# Side-chain swaps in a minibinder against KaiB

The binder covered a surface of the actinomycete circadian clock protein KaiB made up of an exposed strand edge, neighboring loops and part of a helix. All structures and binding effects described here were computed, and none was measured.

KaiB sequence: MTDYAFRLFVAGQSERSSAAESNLRALAETRLPGGYEMEVVDVVDRPGLAEEQRILATPTVVRLRPLPQLRVVGDLSDPPRVANALDLPGESQEFREEKEAGGA

Starting binder, 63 residues: MERILSELYRDLRELYQEYEDNRFSNSLERRIEEIKRKYSDVFEIRIGLRDGIMYYRIEPREN

Backbone model:
Amino acid sequence: MTDYAFRLFVAGQSERSSAAESNLRALAETRLPGGYEMEVVDVVDRPGLAEEQRILATPTVVRLRPLPQLRVVGDLSDPPRVANALDLPGESQEFREEKEAGGA
Amino acid sequence: MERILSELYRDLRELYQEYEDNRFSNSLERRIEEIKRKYSDVFEIRIGLRDGIMYYRIEPREN
Repeated sequence: MTDYAFRLFVAGQSERSSAAESNLRALAETRLPGGYEMEVVDVVDRPGLAEEQRILATPTVVRLRPLPQLRVVGDLSDPPRVANALDLPGESQEFREEKEAGGA
Repeated sequence: MERILSELYRDLRELYQEYEDNRFSNSLERRIEEIKRKYSDVFEIRIGLRDGIMYYRIEPREN
């Protein structure tokens, strides 16, 4: 009985798929020391699954718990942004320091 | 309900495609609001776009 559960949808055994899995796993290990569940689904192996789950593109991570479910699509390579998008607990790395000038 | 969901996910896929093609498109905010309004009587929808990722949540309305 864990408070957090994720399902990561990837397409094929590519570097992009491996990076997405590694990024999400590292993030969950860092932010969820109390535990989590994670399932990786390769939509190439299960071609109907992406349609059944209404996946927009890969990679997509679905936070199954806690409710309400959240979905994040795109480049998972920036852990703080992904953590914020998934509303994960813990200390977010506030990027308040140097980004005020000209950055959008 | 199934048809409405299919339409919503098609609209969301198109939104993500535009975002992936042009992260700084001026029409993205308007399209988000159009999607929220189009389905406002059936779903409460939250959509965010940030630095190459799209996050979203879809909940049936309680009415």

The binder's second strand paired with KaiB Arg71 and Val73 through backbone hydrogen bonds, while its first helix lay against the KaiB loop from Arg54 to Ala57. Below, residues belong to the binder unless attributed to KaiB.

## Asp51→Trp + Glu59→Phe

For these swaps, the model expected binding to fall. Trp51 still touched KaiB Arg81 but lost the aspartate's salt bridge, and Phe59 stayed against KaiB Pro68. Helix contacts also shifted, with Ser6 losing its hydrogen bond to KaiB Arg54. Either bulky ring may have disturbed the fit.

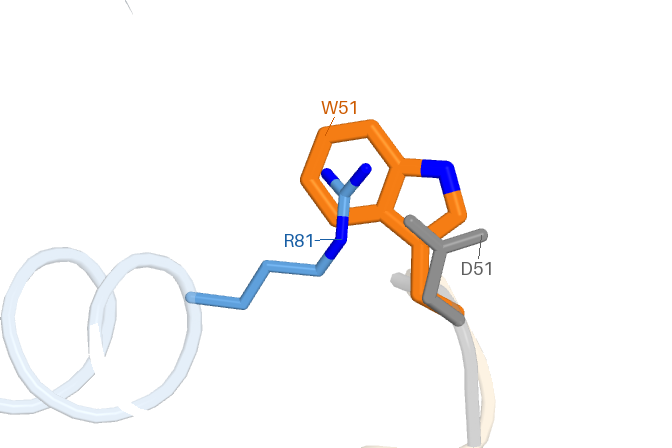
Asp51→Trp beside KaiB Arg81, with the old side chain gray, the new one orange and target residues blue. Here and below, any dashes link polar atoms that lie close in one sampled model; the text goes by what most predictions agree on, which may be fewer bonds.

## Ser6→Thr + Arg57→Lys

In simulations, this variant was predicted to bind about as favorably as the starting design, which was retained. Both swaps conserved the chemistry: Thr6 still hydrogen-bonded to KaiB Arg54, and Lys57 still lay against KaiB Pro68 and Leu70.

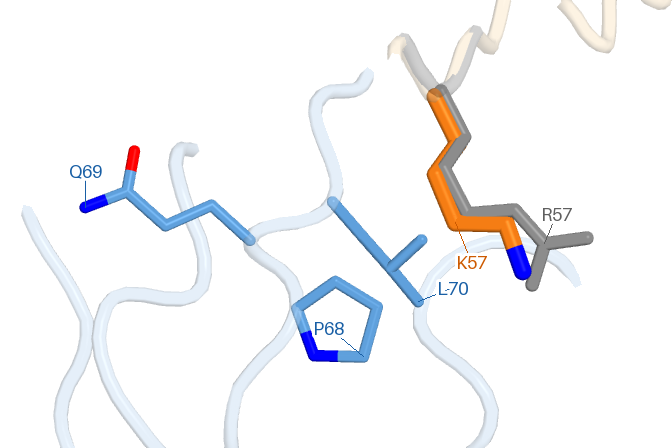
Arg57→Lys near KaiB Pro68 and Leu70, with the old binder laid onto the new pose.

## Tyr9→Ala + Tyr55→Leu

Interaction was predicted to be strongly disfavored in this variant. Tyr9 had rested on KaiB Arg54, and Tyr55 on KaiB Val72 and Ala85. No reliable pose emerged, so the cost of losing aromatic surface could only be inferred.

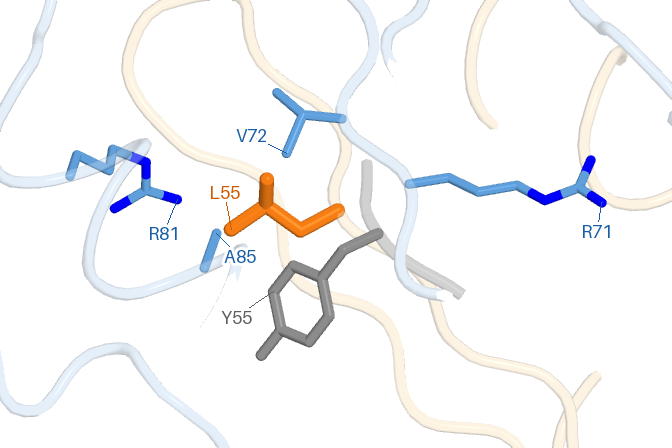
Tyr55→Leu near KaiB Val72 and Ala85.

## Ser6→Tyr + Tyr9→Trp

Introducing these larger residues decreased predicted affinity. Tyr6 lost the serine's hydrogen bond to KaiB Arg54 and found no steady partner. Trp9 spread across KaiB Glu51, Arg54 and Leu56 and hydrogen-bonded to the KaiB Ile55 backbone, but its wider reach apparently did not compensate.

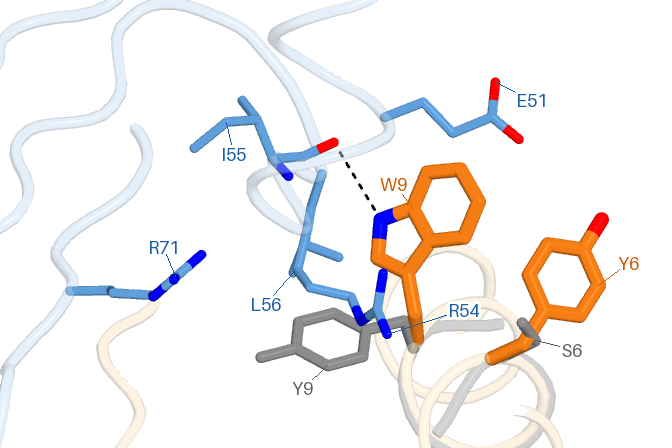
Ser6→Tyr + Tyr9→Trp near KaiB Glu51, Arg54, Ile55 and Leu56.

## Asp51→Tyr + Arg57→Leu

Next to the starting design, this variant was modelled to bind about equally well and was not adopted. Tyr51 gave up the salt bridge but touched KaiB Arg81 and Phe95, while Leu57 covered KaiB Pro68 and Leu70. Packing may therefore have substituted for charge.

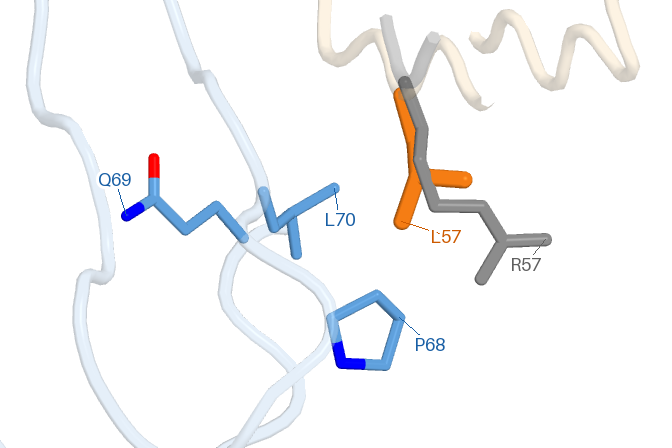
Arg57→Leu beside KaiB Pro68 and Leu70.

## Tyr16→Phe + Arg50→Gln

These swaps made computed binding much weaker. Tyr16 had sat against KaiB Ala57 and Val73, whereas Arg50 only grazed KaiB Asn84. The tyrosine hydroxyl may have mattered, but the variant's placement was uncertain and neither swap was isolated.

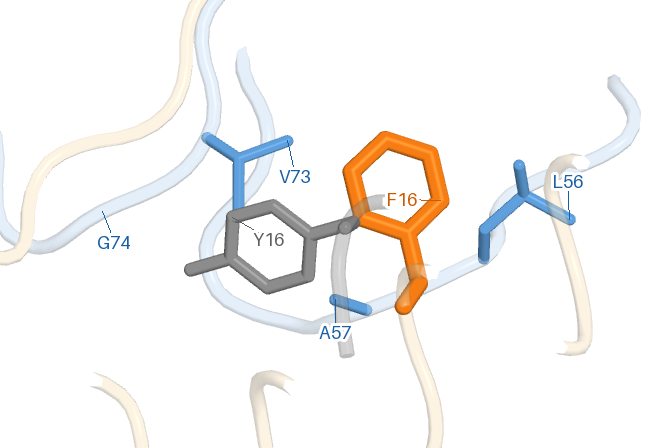
Tyr16→Phe near KaiB Ala57 and Val73.

## Leu12→His + Asp51→Ala

Here the model expected binding to fall sharply. Leu12 had made a hydrophobic contact with KaiB Leu56, which a polar histidine might suit poorly, and alanine could not form Asp51's salt bridge. Without a dependable pose, the cause remained open.

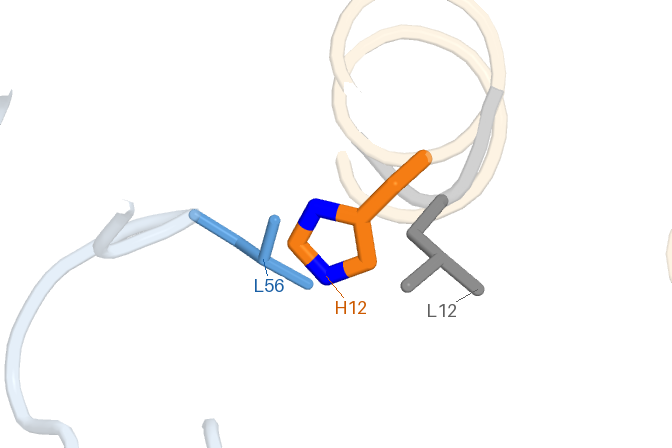
Leu12→His beside KaiB Leu56, with the variant laid onto the earlier pose.

## Met54→Val + Tyr56→Glu

In simulations, this variant was predicted to bind less favorably than the starting design. Both original residues had paired with the KaiB strand through their backbones, and the Tyr56 ring had covered KaiB Leu56 and Arg71. Glutamate probably replaced that ring poorly, although the new geometry was unresolved.

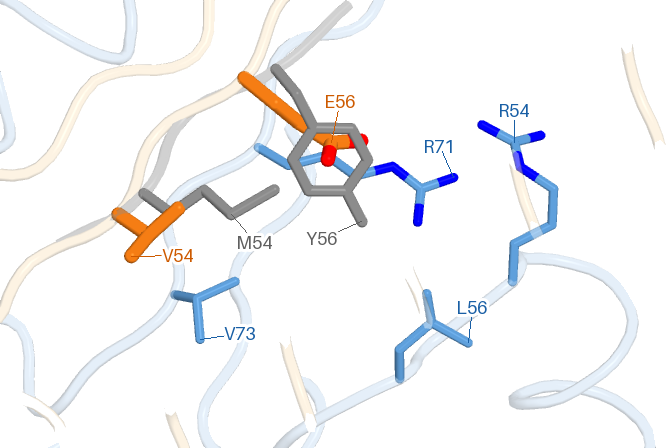
Met54→Val + Tyr56→Glu near KaiB Leu56, Arg71 and Val73.

## Phe24→Tyr + Tyr56→Phe

Interaction was predicted to be favored, and this variant became the best design so far. Phe56 preserved the tyrosine's packing and backbone bond, suggesting that the hydroxyl was dispensable, while position 24 had no steady contact before or after. Arg13 replaced Leu12 against KaiB Leu56, and Asp51 approached the like-charged KaiB Asp78. These contacts did not clearly explain the gain.

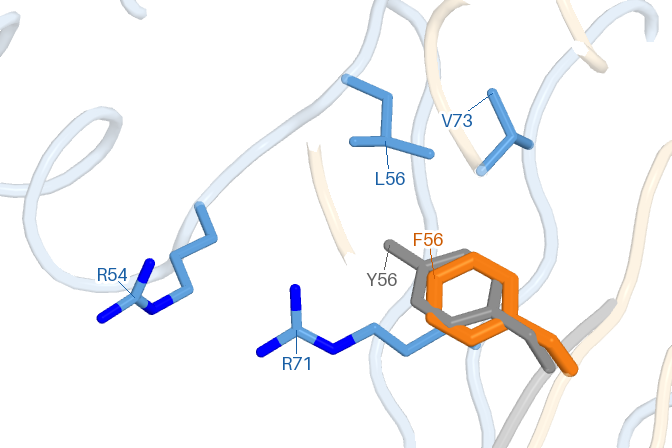
Tyr56→Phe beside KaiB Leu56 and Arg71.

## Arg13→Asn + Tyr16→Met

Introducing this pair greatly decreased predicted affinity and left the pose in doubt. Arg13 had hydrogen-bonded to the backbone of KaiB Ile55 and Leu56. Asparagine may have been too short to do so, and methionine lacked the ring that had met KaiB Ala57 and Val73.

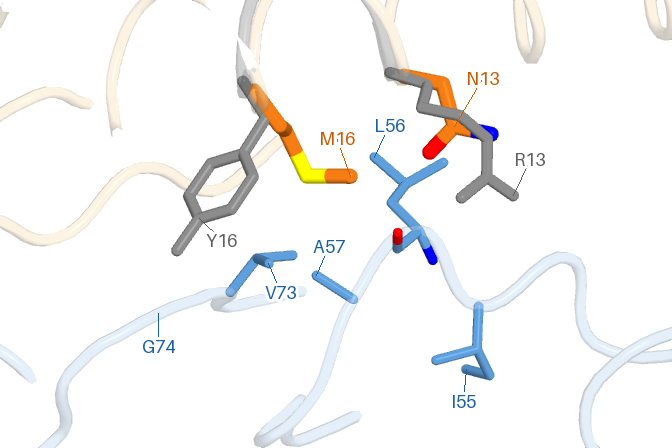
Arg13→Asn + Tyr16→Met near KaiB Ile55, Leu56, Ala57 and Val73, with the variant laid onto the earlier pose.

## Tyr16→Val + Arg50→Gln

Next to the best design so far, this variant was modelled to bind far worse. Val16 touched KaiB Leu56 instead of Ala57 and Val73, while Gln50 rested on KaiB Arg81, removing a like-charge pairing. Loss of the tyrosine seemed the likelier cause, although glutamine could not be excluded.

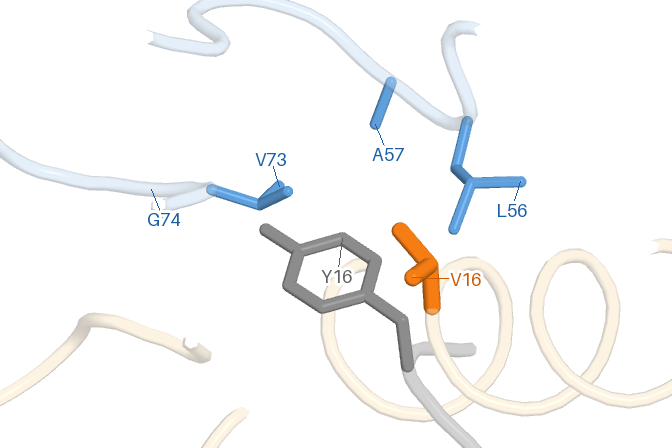
Tyr16→Val near KaiB Leu56, Ala57 and Val73.

## Ile53→Arg + Phe56→Leu

These swaps made predicted binding much weaker, with no trustworthy pose. Ile53 had nestled against KaiB Val72, Gly74 and Asp75, where a long, charged arginine may not have fitted. Leucine also removed the flat ring lying on KaiB Leu56 and Arg71.

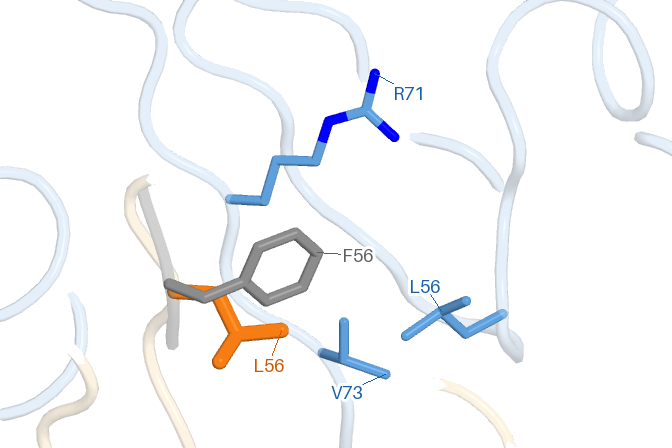
Binder Phe56→Leu near KaiB Leu56 and Arg71, with the variant laid onto the earlier pose.

## Glu2→Asp + Tyr9→Asn

For this pair, the model expected a steep fall in binding. Both original residues had engaged KaiB Arg54, Glu2 through a salt bridge and Tyr9 through packing. The shorter replacements may have failed to reach it, though their placement was unreliable.

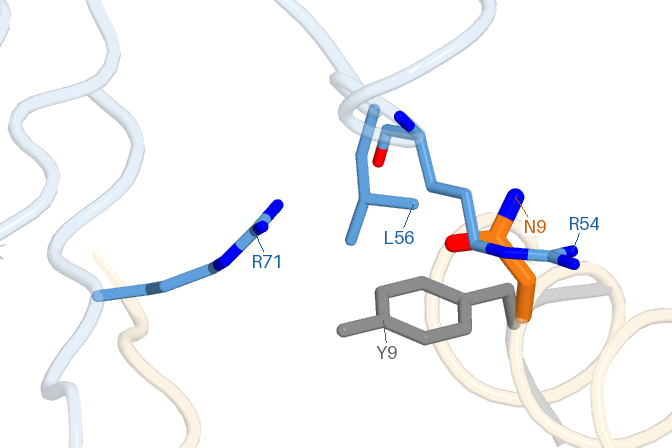
Tyr9→Asn near KaiB Arg54 and Leu56, with the variant laid onto the earlier pose.

## Arg50→Val + Asp51→Gly

In simulations, this variant was predicted to bind more favorably than the best design so far, and both swaps were carried forward. Val50 packed against KaiB Arg81, where arginine had brought two positive charges together. Gly51 only brushed that residue, surrendering the salt bridge but also removing a negative charge near KaiB Asp78. Reduced repulsion and new packing plausibly outweighed the loss.

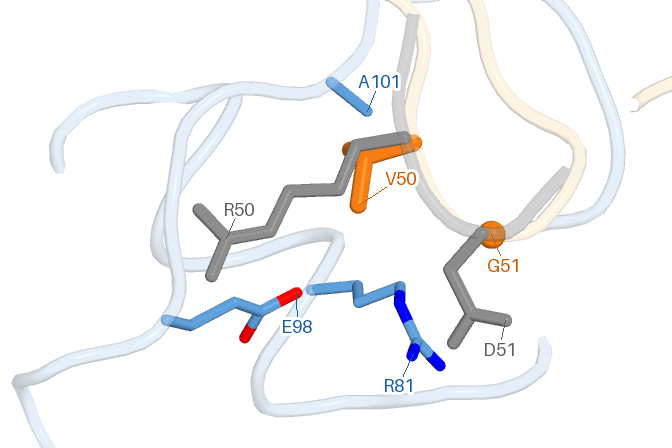
Arg50→Val + Asp51→Gly near KaiB Arg81, with the old binder laid onto the new pose.

## Leu49→Ala + Ile58→Val

Introducing these smaller residues decreased computed affinity. Leu49 had only skimmed KaiB Ala101, and neither Ile58 nor the replacements made steady target contacts. The interface offered little explanation, but the binder's own packing may have loosened.

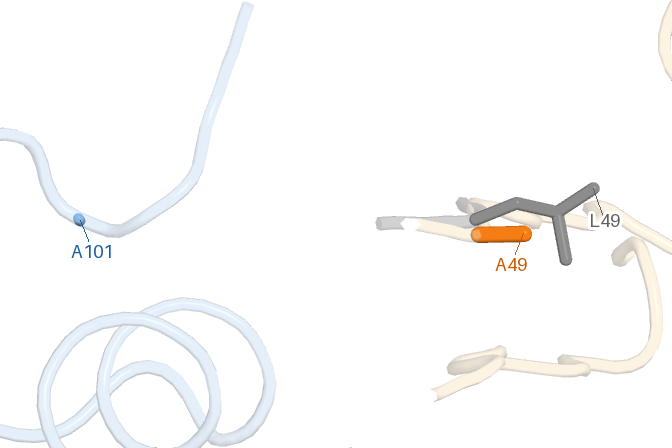
Leu49→Ala near KaiB Ala101.

## Glu14→Ser + Leu28→Val

Compared with the best design so far, this variant was predicted to bind worse. Neither position steadily touched KaiB before or after, so contacts did not account for the result. Serine and valine favor helices less than the residues they replaced, which may have contributed.

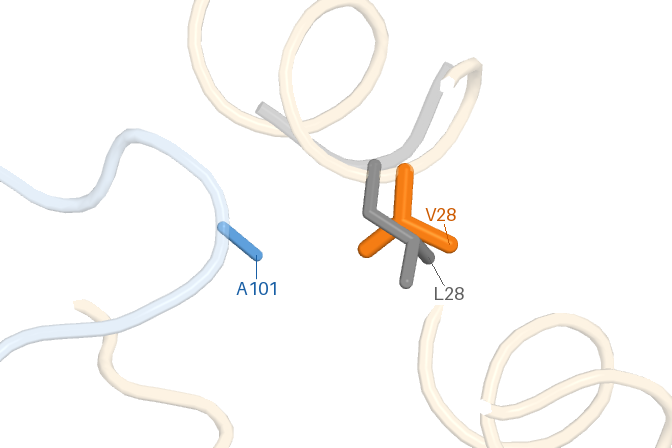
Leu28→Val shown with KaiB Ala101.

## Lys36→Arg + Arg57→Tyr

These swaps weakened modelled binding. Position 36 lost a marginal contact with KaiB Ala104, while Tyr57 kept the arginine's partners, KaiB Pro68 and Leu70. Such small changes left the decline unexplained.

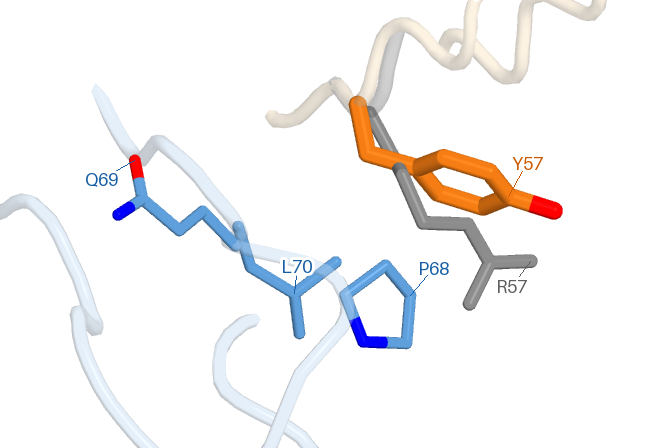
Arg57→Tyr beside KaiB Pro68 and Leu70.

## Ile32→Gln + Ile53→Phe

The model expected binding to fall with this pair. Phe53 reached KaiB Val82 and Ala85 but left KaiB Asp75, and Glu20 gained a salt bridge to KaiB Arg16. Position 32 remained off the interface. The ring may have fitted less well despite its reach, or polar Gln32 may have unsettled the binder's fold.

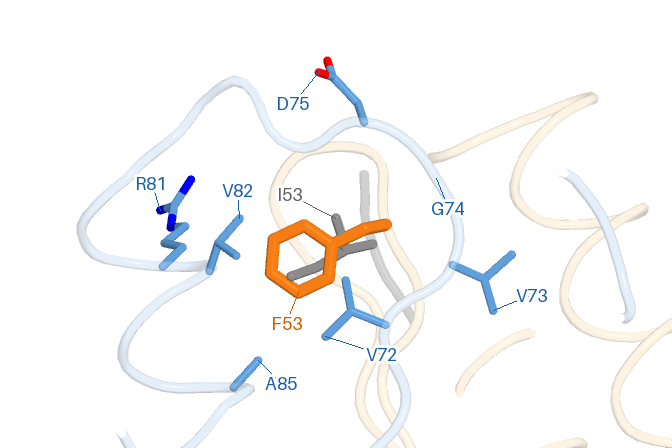
Ile53→Phe among KaiB Val72, Gly74, Asp75, Arg81, Val82 and Ala85.

## Phe24→Tyr + Arg50→Val + Asp51→Gly + Tyr56→Phe

The best design overall carried these four swaps. It was predicted to bind far better than the starting design, and its interface was modelled with confidence.

Final binder: MERILSELYRDLRELYQEYEDNRYSNSLERRIEEIKRKYSDVFEIRIGLVGGIMYFRIEPREN

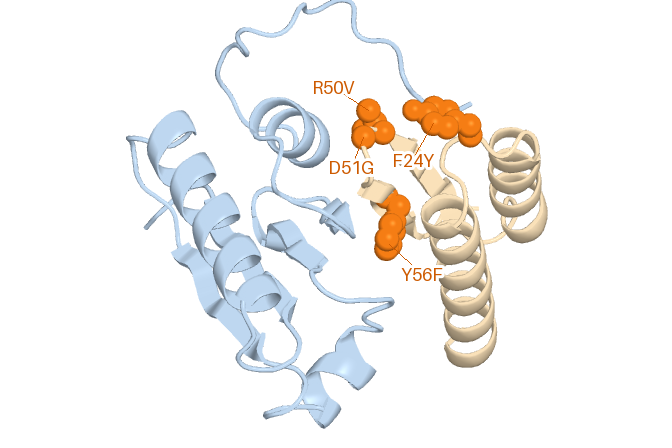
The final complex, with KaiB pale blue, the binder pale orange and the side chains that differ from the start as orange spheres.

The predictions favored a strand paired with KaiB through the backbones of positions 54 and 56. Its preferred side chains were a branched hydrophobic residue at 53, tyrosine at 55 against KaiB Val72 and Ala85, and an aromatic ring at 56 over KaiB Leu56 and Arg71. Position 57 tolerated arginine, lysine or leucine. On the helix, the predictions favored Glu2, a small hydroxyl residue at 6 and Tyr9 around KaiB Arg54, with Arg13 reaching the KaiB loop backbone and Tyr16 covering KaiB Ala57 and Val73. Near KaiB Arg81, the compact, uncharged pair Val50 and Gly51 fared best.

Because swaps came in pairs, these individual preferences remained inferences. Taken together, the predictions argued against removing the interface's aromatic rings, placing like charges near KaiB Asp78 and Arg81, and trimming hydrophobic residues that may support the binder's fold.